Substitution by substitution: a minibinder on a DUF2383 domain-containing protein

The target is a DUF2383 domain-containing protein from a Clostridiaceae bacterium, and its sequence is: MYERTIDSLNQLILNQEEMIESYGRLIKDLEDHELKGILKKVQESHFAQMMVMSDRIIELGGEPKFDMGLIGTIDDMRYNHDRKKDLTDLENARICLDAEKFFVEKLSLFETDEIDTTSLELIQKSVNMQQENIKQLEEYINKKEVMQ
The binder is a 72-residue minibinder, and its starting sequence is: SAMELAFEIYEELLRIKARARENGIKLSDDDEDRLNRRMARLVVAGADGGDPDEEEIEEIRELLAEFREEVS

Backbone model:
Amino acid sequence: MYERTIDSLNQLILNQEEMIESYGRLIKDLEDHELKGILKKVQESHFAQMMVMSDRIIELGGEPKFDMGLIGTIDDMRYNHDRKKDLTDLENARICLDAEKFFVEKLSLFETDEIDTTSLELIQKSVNMQQENIKQLEEYINKKEVMQ
Amino acid sequence: SAMELAFEIYEELLRIKARARENGIKLSDDDEDRLNRRMARLVVAGADGGDPDEEEIEEIRELLAEFREEVS
Repeated sequence: MYERTIDSLNQLILNQEEMIESYGRLIKDLEDHELKGILKKVQESHFAQMMVMSDRIIELGGEPKFDMGLIGTIDDMRYNHDRKKDLTDLENARICLDAEKFFVEKLSLFETDEIDTTSLELIQKSVNMQQENIKQLEEYINKKEVMQ
Repeated sequence: SAMELAFEIYEELLRIKARARENGIKLSDDDEDRLNRRMARLVVAGADGGDPDEEEIEEIRELLAEFREEVS
């Protein structure tokens, strides 16, 4: 029985959905088209990972679970950053970077011996994909901070 | 919103895939990939704050209808 794997993947697809929805809200507030492009690519990668993980849940005989209207890590960080002023593009980029690092940590918690090999490979691919996105986002932030 | 529509469409696709599995039907990998890319574009377009592209939505719905019939 793959009950633990299905439960783990359902927690992960919920986290993917939270990130996708949060990017949808955040990107609209940005002015810099370079940053918008980077974050749209990151958003797209979360959607691709969600699709692959959902497909795996179905392969294992489970039911993928979705819940619209989610408030996620990015939204929490934006709300708590400074309620009295608008966030700059650089501040939003920093928030996204921190949220993505947290997301990678969460993915890594599910890389356990209780998860079957095929599902572990999917999780590892997600880690690798988001680490590449993190690197691109770090390069953007470093470039903009040096230019200040 | 385009984001809500995209997730509604994706949820329907997942039901179709679950039915395919129950019936022992394998959907075309190429057709799934094309549909997934179209849906990803819809999600990303929603981030720009505009209305959904009606032509893109219709193409997605046509593909879904083909999958639904295939797994019947």
Every structure here is a computed model, and every effect on binding is a computed estimate rather than a laboratory measurement.

1. The first candidate carries Phe7Pro/Asn36Leu/Asp48Asn. In the starting design, which is the running best for now, Phe7 on the binder's first helix sits against target residues Glu17, Ile20, Met50 and Met68. Asn36, on the second helix, rests on target Met51, and Asp48, near that helix's end, forms a salt bridge with target Lys40. The candidate is expected to be a far weaker binder, so the starting design stays. The model gives no trustworthy placement for the new side chains. Proline fits poorly inside a helix, which may be part of the trouble, but the three changes can't be separated.

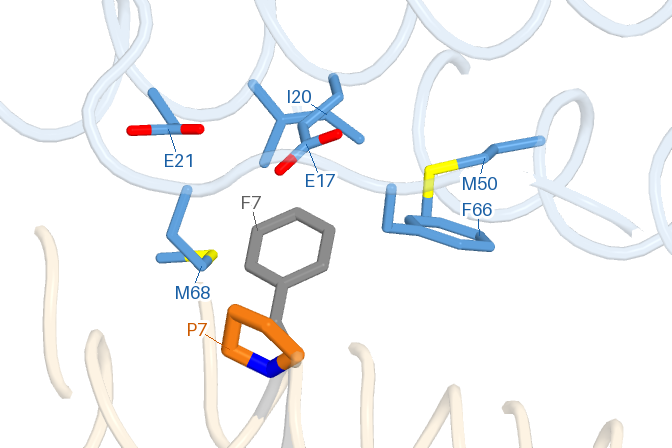
Close-up of Phe7Pro, laid onto the earlier design's pose, with the old side chain in gray, the new one in orange and target residues Glu17, Ile20, Met50, Phe66 and Met68 among those in blue. Throughout, dashed lines are the polar contacts of just the one model drawn; the description keeps to bonds found in a majority of the models.

2. Next comes Phe7Met/Lys17Glu/Ala47Val. Phe7 has the contacts just described. Lys17, further along the first helix, pairs its positive charge with target Asp55, and Ala47, on the second helix, touches target Ile27. Computed binding goes down by a large margin, and the starting design is kept. Again the complex isn't modelled with confidence, so there are no new contacts to read. One plausible contributor is Lys17Glu, which would put a negative charge where the binder had been answering a negative aspartate.

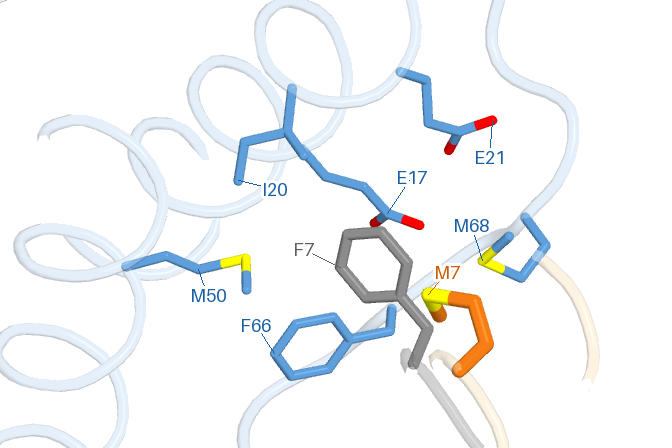
Close-up of Phe7Met, laid onto the earlier design's pose, with target residues Glu17, Ile20, Met50, Phe66 and Met68 among those drawn.

3. This candidate combines Glu4Lys/Phe7Met/Arg21His. Glu4 lies against target Met68, and Phe7 is as before. Arg21, at the far end of the first helix, uses its side chain to hydrogen-bond the target backbone at Ile58 and Glu59. The candidate ranks about level with the running best, so nothing is carried forward. Lys4 still covers Met68. Met7 now reaches Phe47, Met50, Phe66 and Met68, and His21 keeps the backbone bond at Ile58 but not the one at Glu59. Leu14 loses its contacts with target Ser54 and Ile58, while the binder's backbone at Ala47 gains a hydrogen bond to the target's backbone at Lys28. A likely reading is that these gains and losses roughly cancel, with methionine an acceptable greasy stand-in for phenylalanine.

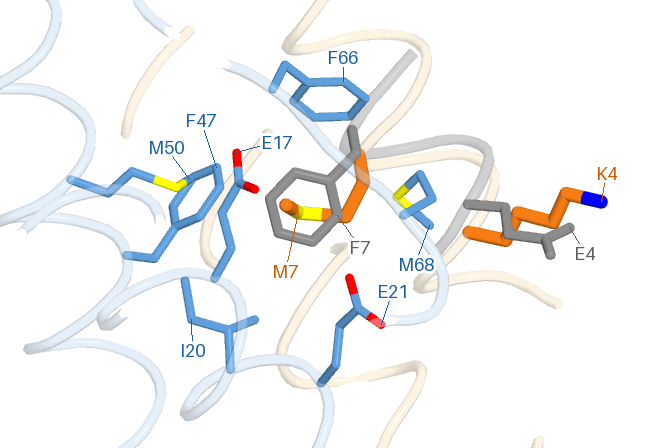
Close-up of Phe7Met and Glu4Lys, with target residues Glu17, Ile20, Phe47, Met50, Phe66 and Met68 among those drawn.

4. Lys17Glu/Arg21Lys/Ala47Gly is tried on the same starting design. Lys17 holds the salt bridge to target Asp55, Arg21 grips the backbone at Ile58 and Glu59, and Ala47 touches Ile27. The result is a large predicted loss, and the running best is unchanged. The binder settles in a different pose: Glu17 now lies on target Met68, Lys21 has only faint contact with Met68 and Gly69, and Gly47 has no lasting partner. Reversing the charge opposite Asp55 probably helps to undo the original docking, though the other two substitutions may share the blame.

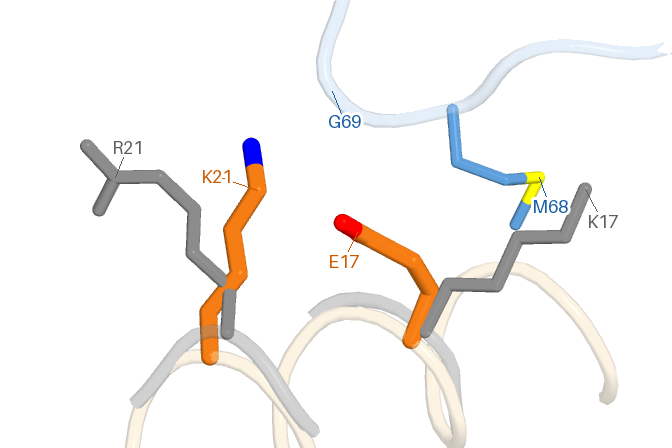
Close-up of Arg21Lys and Lys17Glu, with the old binder laid onto the new pose and target residues Met68 and Gly69 drawn.

5. Here there is a single substitution, Met3Phe. Met3 sits near the start of the first helix and touches target Ile20. The candidate ranks far worse than the running best, and because it has only one change, the drop belongs to Met3Phe in this context. Oddly, Phe3 makes more contacts than Met3 did, reaching Ile20, Gly24 and Gln43. Meanwhile Ala40, on the second helix, loses its contact with target Phe47. The bulkier ring may disturb the neighboring packing, but the contacts alone don't account for so large a fall.

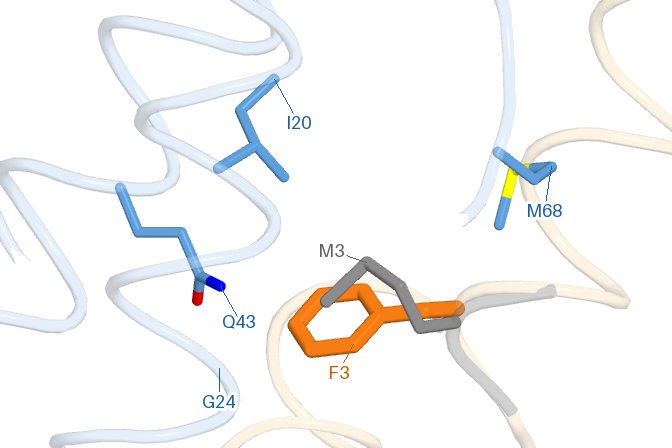
Close-up of Met3Phe, with target residues Ile20, Gly24, Gln43 and Met68 drawn.

6. The next set is Phe7Leu/Tyr10His/Ala47Thr. Phe7 covers target Glu17, Ile20, Met50 and Met68. Tyr10, one turn along, rests on Met50, Met51 and Phe66, and its side chain hydrogen-bonds the target backbone at Met51. Ala47 touches Ile27. Binding is predicted to be much weaker, and the starting design remains in place. No reliable arrangement emerges for the new residues. Histidine is smaller and more polar than tyrosine, so a thinner greasy center is one possible cause, but three changes at once leave it unproven.

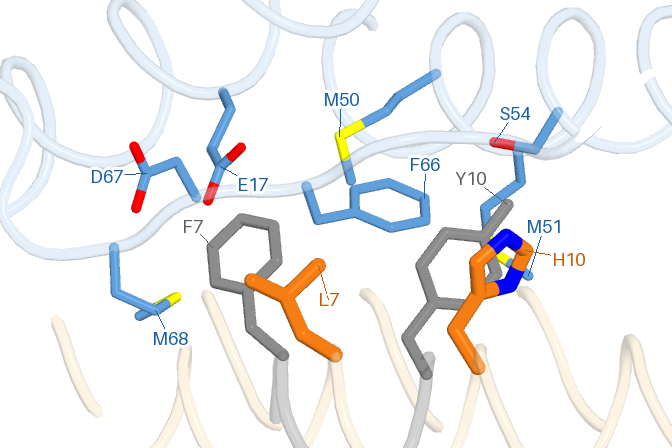
Close-up of Phe7Leu and Tyr10His, with target residues Glu17, Met50, Met51, Ser54, Phe66 and Met68 among those drawn.

7. Met39Leu is tested alone. Met39 is on the second helix, where its side chain lies against target Phe47. This candidate is expected to be a stronger binder, and it becomes the running best. Leu39 keeps the contact with Phe47, and the binder's Phe7 now touches Phe47 as well, while Lys17 no longer packs against Asp55. Leucine is just as greasy as methionine but more compact and less floppy, which may let the side chains around Phe47 fit together more neatly.

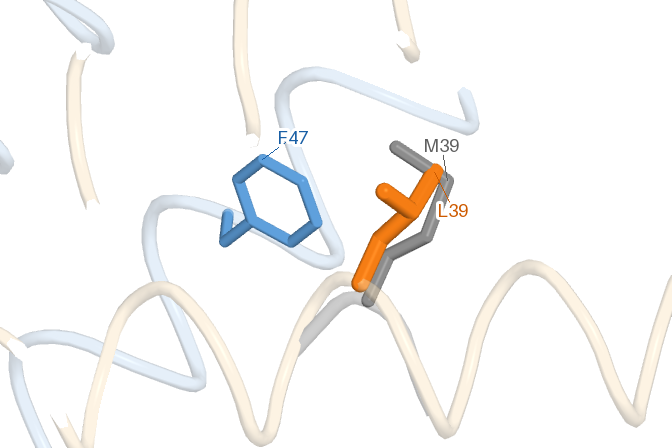
Close-up of Met39Leu, with target residue Phe47 drawn.

8. Working now from the Leu39 design, the candidate adds Met3Phe/Arg21His/Val43Ile. Met3 currently touches target Ile20 and Glu21, Arg21 holds the backbone at Ile58 and Glu59, and Val43 on the second helix lies on Phe47. Computed binding goes down, and Leu39 alone is still the design to beat. Phe3 only grazes its surroundings. His21 still touches Ile58 and Glu59 but makes no hydrogen bond there, and Ile43 spreads over Ile20, Gln43 and Phe47. Glu4 and Phe7 also lose contacts, with Met68 and Phe47 respectively. The missing hydrogen bonds at position 21 are a reasonable suspect, not a proven one.

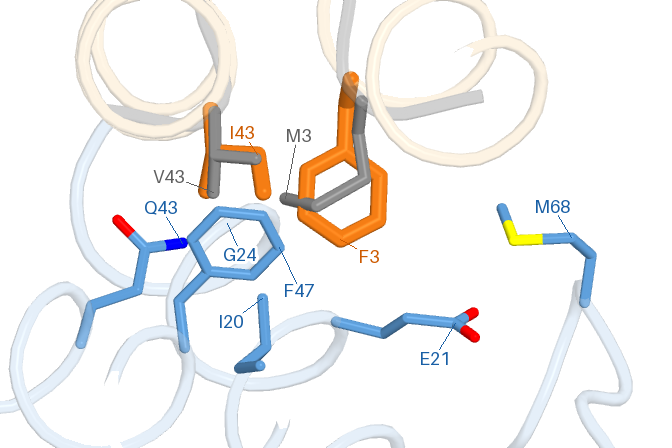
Close-up of Met3Phe and Val43Ile, with target residues Ile20, Glu21, Gln43, Phe47 and Met68 among those drawn.

9. Met3Phe returns, this time as Met3Phe/Glu11Lys/Glu55Asp. Met3 touches Ile20 and Glu21, Glu11 on the first helix lies along target Phe66, and Glu55 on the third helix has no steady contact with the target. The candidate ranks far worse and is dropped. Phe3 and Lys11 keep their predecessors' partners, and Asp55 on the binder remains out of reach. Tyr10 even gains hydrogen bonds, to Ser54 and to the backbone at Met50, but Phe7 lets go of Phe47 and Phe66. That lost aromatic packing may matter, though it hardly seems enough to explain the size of the drop.

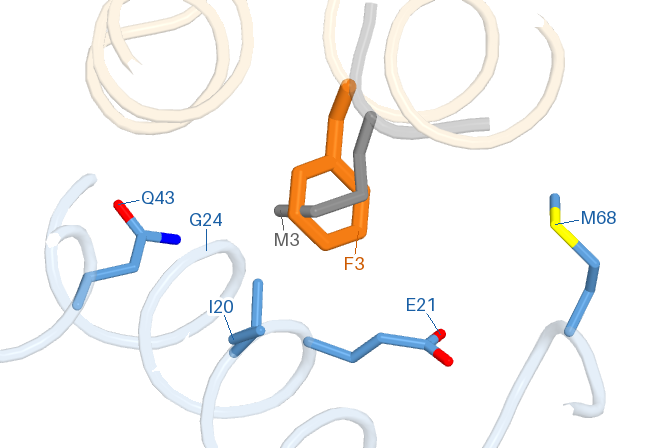
Close-up of Met3Phe, with target residues Ile20, Glu21, Gly24, Gln43 and Met68 drawn.

10. Met3Leu/Leu14Phe/Leu39Glu follows. Leu14, in the middle of the first helix, nestles among target Ser54, Ile58, Pro64 and Phe66. Met3 touches Ile20 and Glu21, and Leu39 covers Phe47. The outcome is a predicted loss, so the running best stands. Leu3 keeps only Glu21. Phe14 reaches Met51 and Asp55 but gives up Phe66, and Glu39 still lies against Phe47, while Phe7 and Ala40 both lose that same phenylalanine. A charged glutamate is a poor match for a greasy ring, which could loosen the packing there.

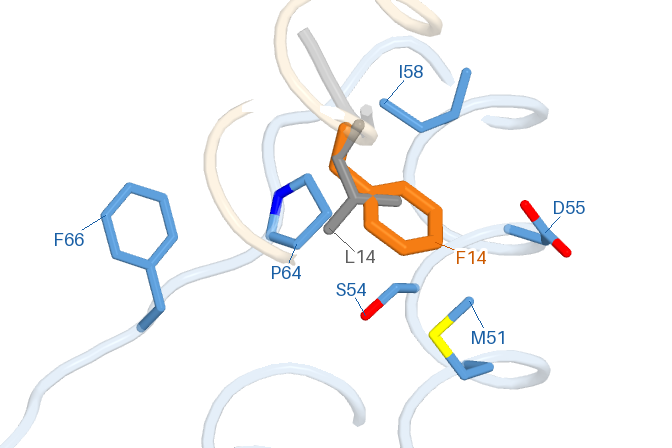
Close-up of Leu14Phe, with target residues Met51, Ser54, Asp55, Ile58, Pro64 and Phe66 drawn.

11. The candidate is Phe7Lys/Leu14Gln/Ala40Gly. In the running best, Phe7 is in the thick of the contact, against Glu17, Ile20, Phe47, Met50, Phe66 and Met68. Leu14 fills the space by Ser54, Ile58, Pro64 and Phe66, and Ala40 touches Phe47. The candidate is expected to be a far weaker binder, and it isn't carried forward. The modelled interface can't be relied on. Two large greasy side chains have been exchanged for polar ones, which probably costs much of the water-excluding contact, while glycine at 40 may also loosen the helix.

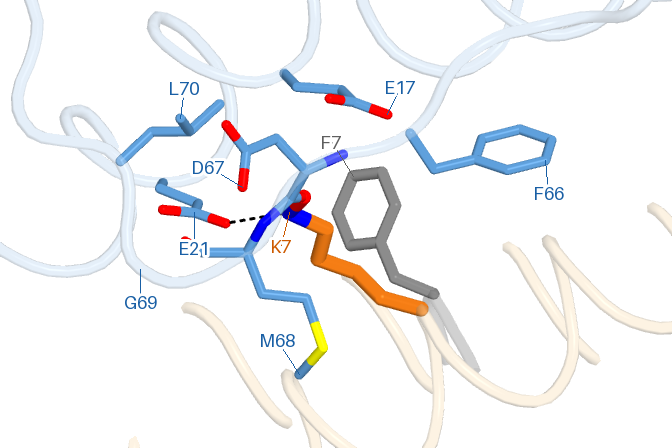
Close-up of Phe7Lys, with target residues Glu17, Glu21, Phe66, Met68 and Gly69 among those drawn.

12. Phe7His/Val43Thr/Asp48Tyr touches three positions already discussed: Phe7 with its broad greasy contacts, Val43 against Phe47, and Asp48 in its salt bridge with Lys40. Again there is a large predicted loss, and the Leu39 design is retained. Where the new side chains would sit is left unsettled. Histidine and threonine are both more polar than what they replace, so weaker greasy packing is the simplest guess, but the lost charge pair with Lys40 could contribute too.

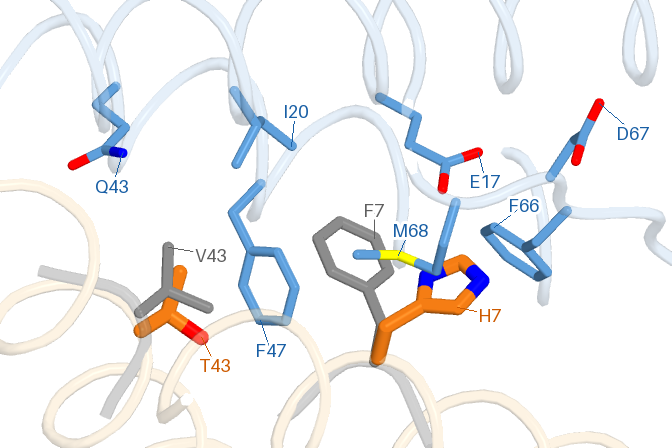
Close-up of Phe7His and Val43Thr, laid onto the earlier design's pose, with target residues Glu17, Ile20, Gln43, Phe47, Phe66 and Met68 among those drawn.

13. Now Tyr10Lys/Leu14Gln/Asp48Glu. Tyr10 lies over Met50, Met51 and Phe66, Leu14 occupies its pocket of mostly greasy residues, and Asp48 pairs with Lys40. The candidate ranks much worse than the running best, which holds its place. The model doesn't commit to a binding arrangement. Asp48Glu preserves the negative charge, so the more likely culprits are the other two, which put polar groups where an aromatic ring and a leucine had been.

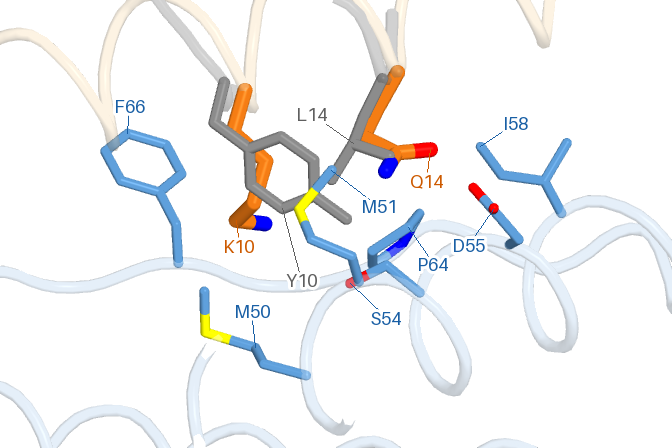
Close-up of Leu14Gln and Tyr10Lys, with target residues Met50, Met51, Ser54, Ile58, Pro64 and Phe66 among those drawn.

14. Ala40Thr/Val43Ile/Asp48Asn gathers three substitutions on the second helix. Ala40 and Val43 both touch target Phe47, and Asp48 holds the salt bridge to Lys40. Computed binding goes up, and all three changes enter the running best. Thr40 touches Glu44 as well as Phe47, Ile43 stays on Phe47, and Asn48 trades the salt bridge for a hydrogen bond to target Gln43. Elsewhere Tyr10 gains Phe47, and Phe7 gives up Ile20 and Phe47. Slightly larger side chains at 40 and 43 may fill space better along this helix, but the trio was tested only as a set.

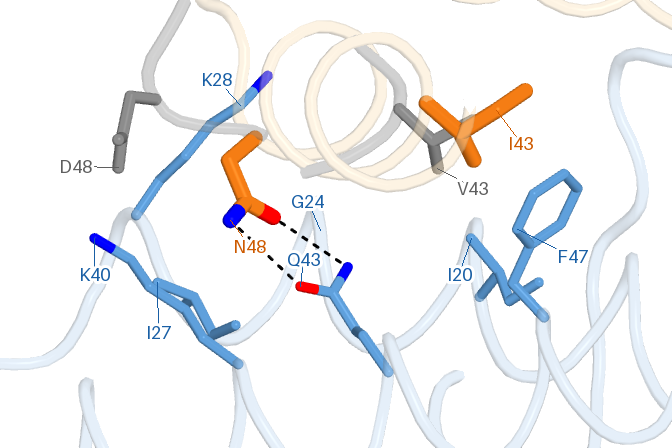
Close-up of Asp48Asn and Val43Ile, with the old binder laid onto the new pose and target residues Ile20, Ile27, Lys40, Gln43 and Phe47 among those drawn.

15. From this updated design comes Glu11Pro/Asn36Leu/Leu39Phe. Glu11 lies along Phe66, Asn36 rests on Met51, and Leu39 covers Phe47. The predicted loss is large, and the running best is unchanged. None of the three new side chains is placed with confidence. Proline in the middle of the first helix would be expected to disrupt it, and that could spoil everything downstream, so the effects of Leu36 and Phe39 can't be judged here.

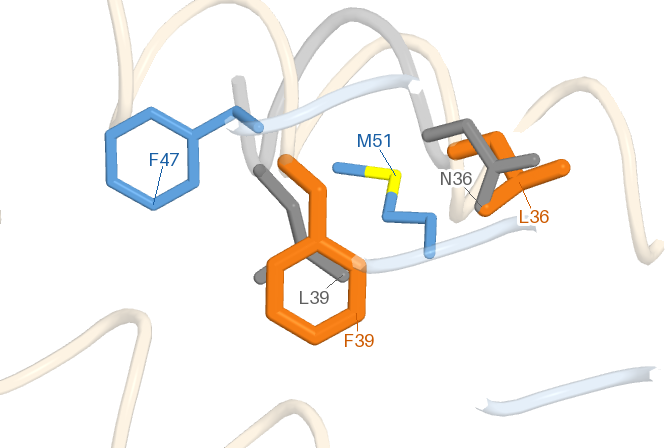
Close-up of Asn36Leu and Leu39Phe, with target residues Phe47 and Met51 drawn.

16. Met3Leu/Glu11Val/Thr40Ser makes three modest-looking changes. Met3 now touches Glu21 and Met68, Glu11 lies on Phe66, and Thr40 spans Glu44 and Phe47. Even so, the candidate is expected to be a far weaker binder, and it goes no further. Leu3 keeps Met68 only, Val11 keeps Phe66, and Ser40 keeps Phe47 but drops Glu44. Each loss is small. Smaller side chains at 3 and 40 may leave gaps, yet the contacts don't really explain so steep a decline.

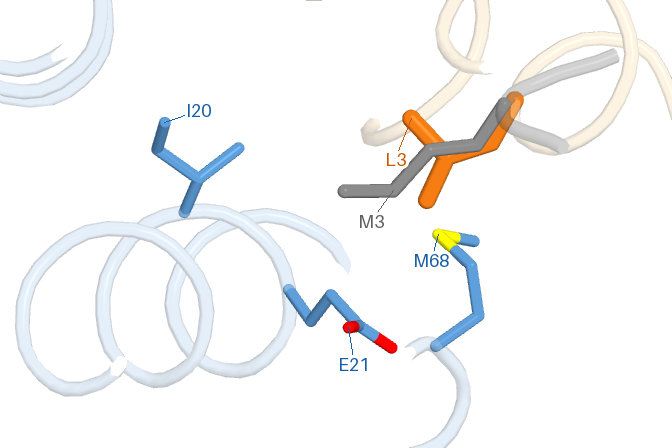
Close-up of Met3Leu, with target residues Ile20, Glu21 and Met68 drawn.

17. Met3Phe/Phe7Met/Arg34Glu changes two neighbors on the first helix together. Met3 touches Glu21 and Met68, Phe7 covers Glu17, Met50, Phe66 and Met68, and Arg34 on the second helix has no steady contact with the target. This candidate ranks better, and its three substitutions join the running best. Phe3 now lies on Glu17, Ile20 and Glu21, Met7 keeps Met50, Phe66 and Met68, and Ala47 picks up Ile20. Glu34 still touches nothing on the target. Every earlier candidate with Phe3 kept Phe7, so one inference is that the slimmer methionine makes room for the ring at position 3.

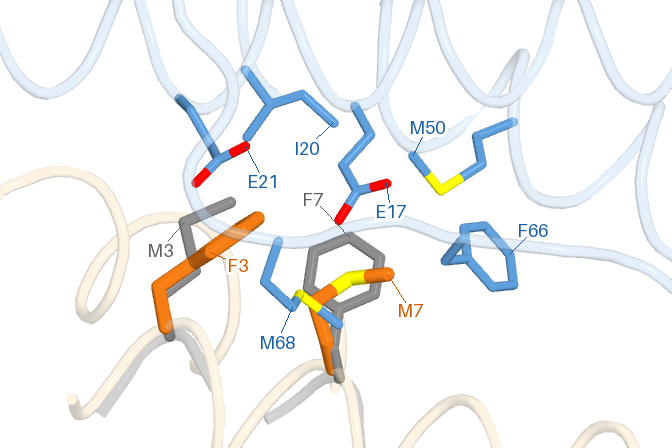
Close-up of Phe7Met and Met3Phe, with target residues Glu17, Ile20, Glu21, Met50, Phe66 and Met68 drawn.

18. Next is Ala18Asp/Ala47Val/Asn48Gln. Ala18, on the first helix, just brushes target Ile58, Ala47 touches Ile20, and Asn48 hydrogen-bonds Gln43. Binding is predicted to fall sharply, and the running best is kept. The new residues have no dependable position in the model. An aspartate beside greasy Ile58 is an unfavorable pairing and may contribute, as may extra bulk at 47, but nothing here isolates either one.

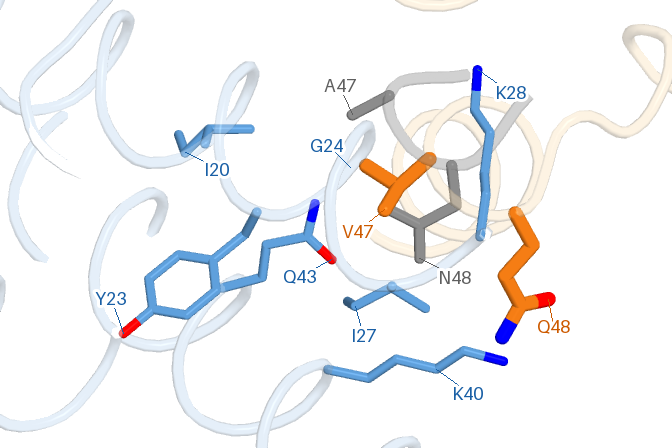
Close-up of Ala47Val and Asn48Gln, laid onto the earlier design's pose, with target residues Ile20, Ile27, Lys40 and Gln43 among those drawn.

19. Lys17Ile/Arg21Tyr/Asn48Trp is built on the same design. Lys17 forms the salt bridge with Asp55, Arg21 hydrogen-bonds the backbone at Ile58 and Glu59, and Asn48 bonds to Gln43. The candidate ranks far worse and is set aside. Ile17 moves onto Ile58, and Tyr21 touches only Glu59. Trp48 keeps the bond to Gln43 and adds Ile27 and Lys40, while Phe3, Val44 and Ala47 each lose a contact. Losing both the charge pair at 17 and the backbone bonds at 21 probably outweighs what the tryptophan gains.

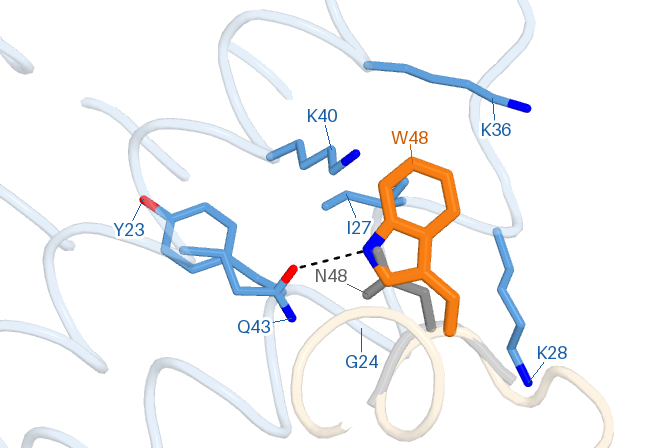
Close-up of Asn48Trp, with target residues Gly24, Ile27, Lys40 and Gln43 among those drawn.

The overall best is therefore the design from candidate 17. It differs from the start by Met3Phe, Phe7Met, Arg34Glu, Met39Leu, Ala40Thr, Val43Ile and Asp48Asn, and it is predicted to bind far more strongly than the starting design. Its sequence is: SAFELAMEIYEELLRIKARARENGIKLSDDDEDELNRRLTRLIVAGANGGDPDEEEIEEIRELLAEFREEVS

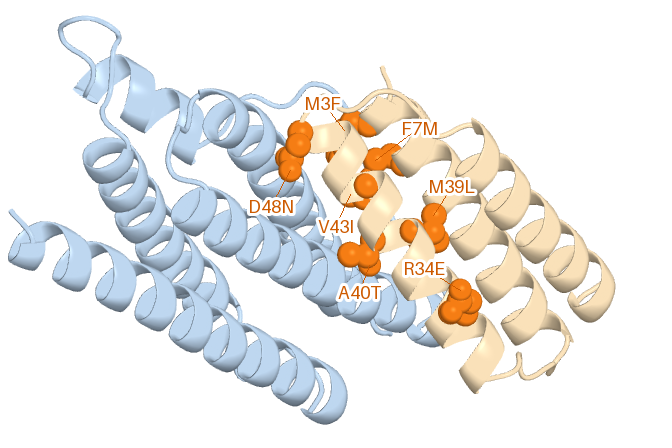
The whole final complex, with the target in pale blue, the binder in pale orange and the side chains that differ from the start as orange spheres.

So what does this target want from a binder? The predictions favor a greasy stripe along the first helix, at positions 3, 7, 10 and 14, facing target Ile20, Met50, Met51, Ile58, Pro64, Phe66 and Met68. Position 7 accepts phenylalanine or methionine, while every set that placed proline, leucine, lysine or histidine there fell far behind. Phenylalanine at 3 is favored only alongside methionine at 7. Tyrosine at 10 and leucine at 14 were never improved on.

At the end of that helix, the predictions favor lysine at 17, opposite Asp55, and arginine at 21, holding the backbone at Ile58 and Glu59. Histidine at 21 was at best neutral, and lysine or tyrosine there came only in sets that did much worse.

On the second helix, Phe47 is the landmark. Leucine at 39 is the clearest gain, since it was tested alone; threonine at 40 and isoleucine at 43 are favored as part of a set. Alanine at 47 looks best left small, because glycine, valine and threonine all appeared in much weaker candidates. Asparagine at 48 suits Gln43 in the best design, though it also appeared in a failed set with proline.

What the predictions advise against is proline within the first helix, polar or charged residues in the greasy stripe, and a negative charge at 17. Most of these warnings come from combined changes, so they are best held as strong hints, and the substitutions behind them are worth testing one at a time.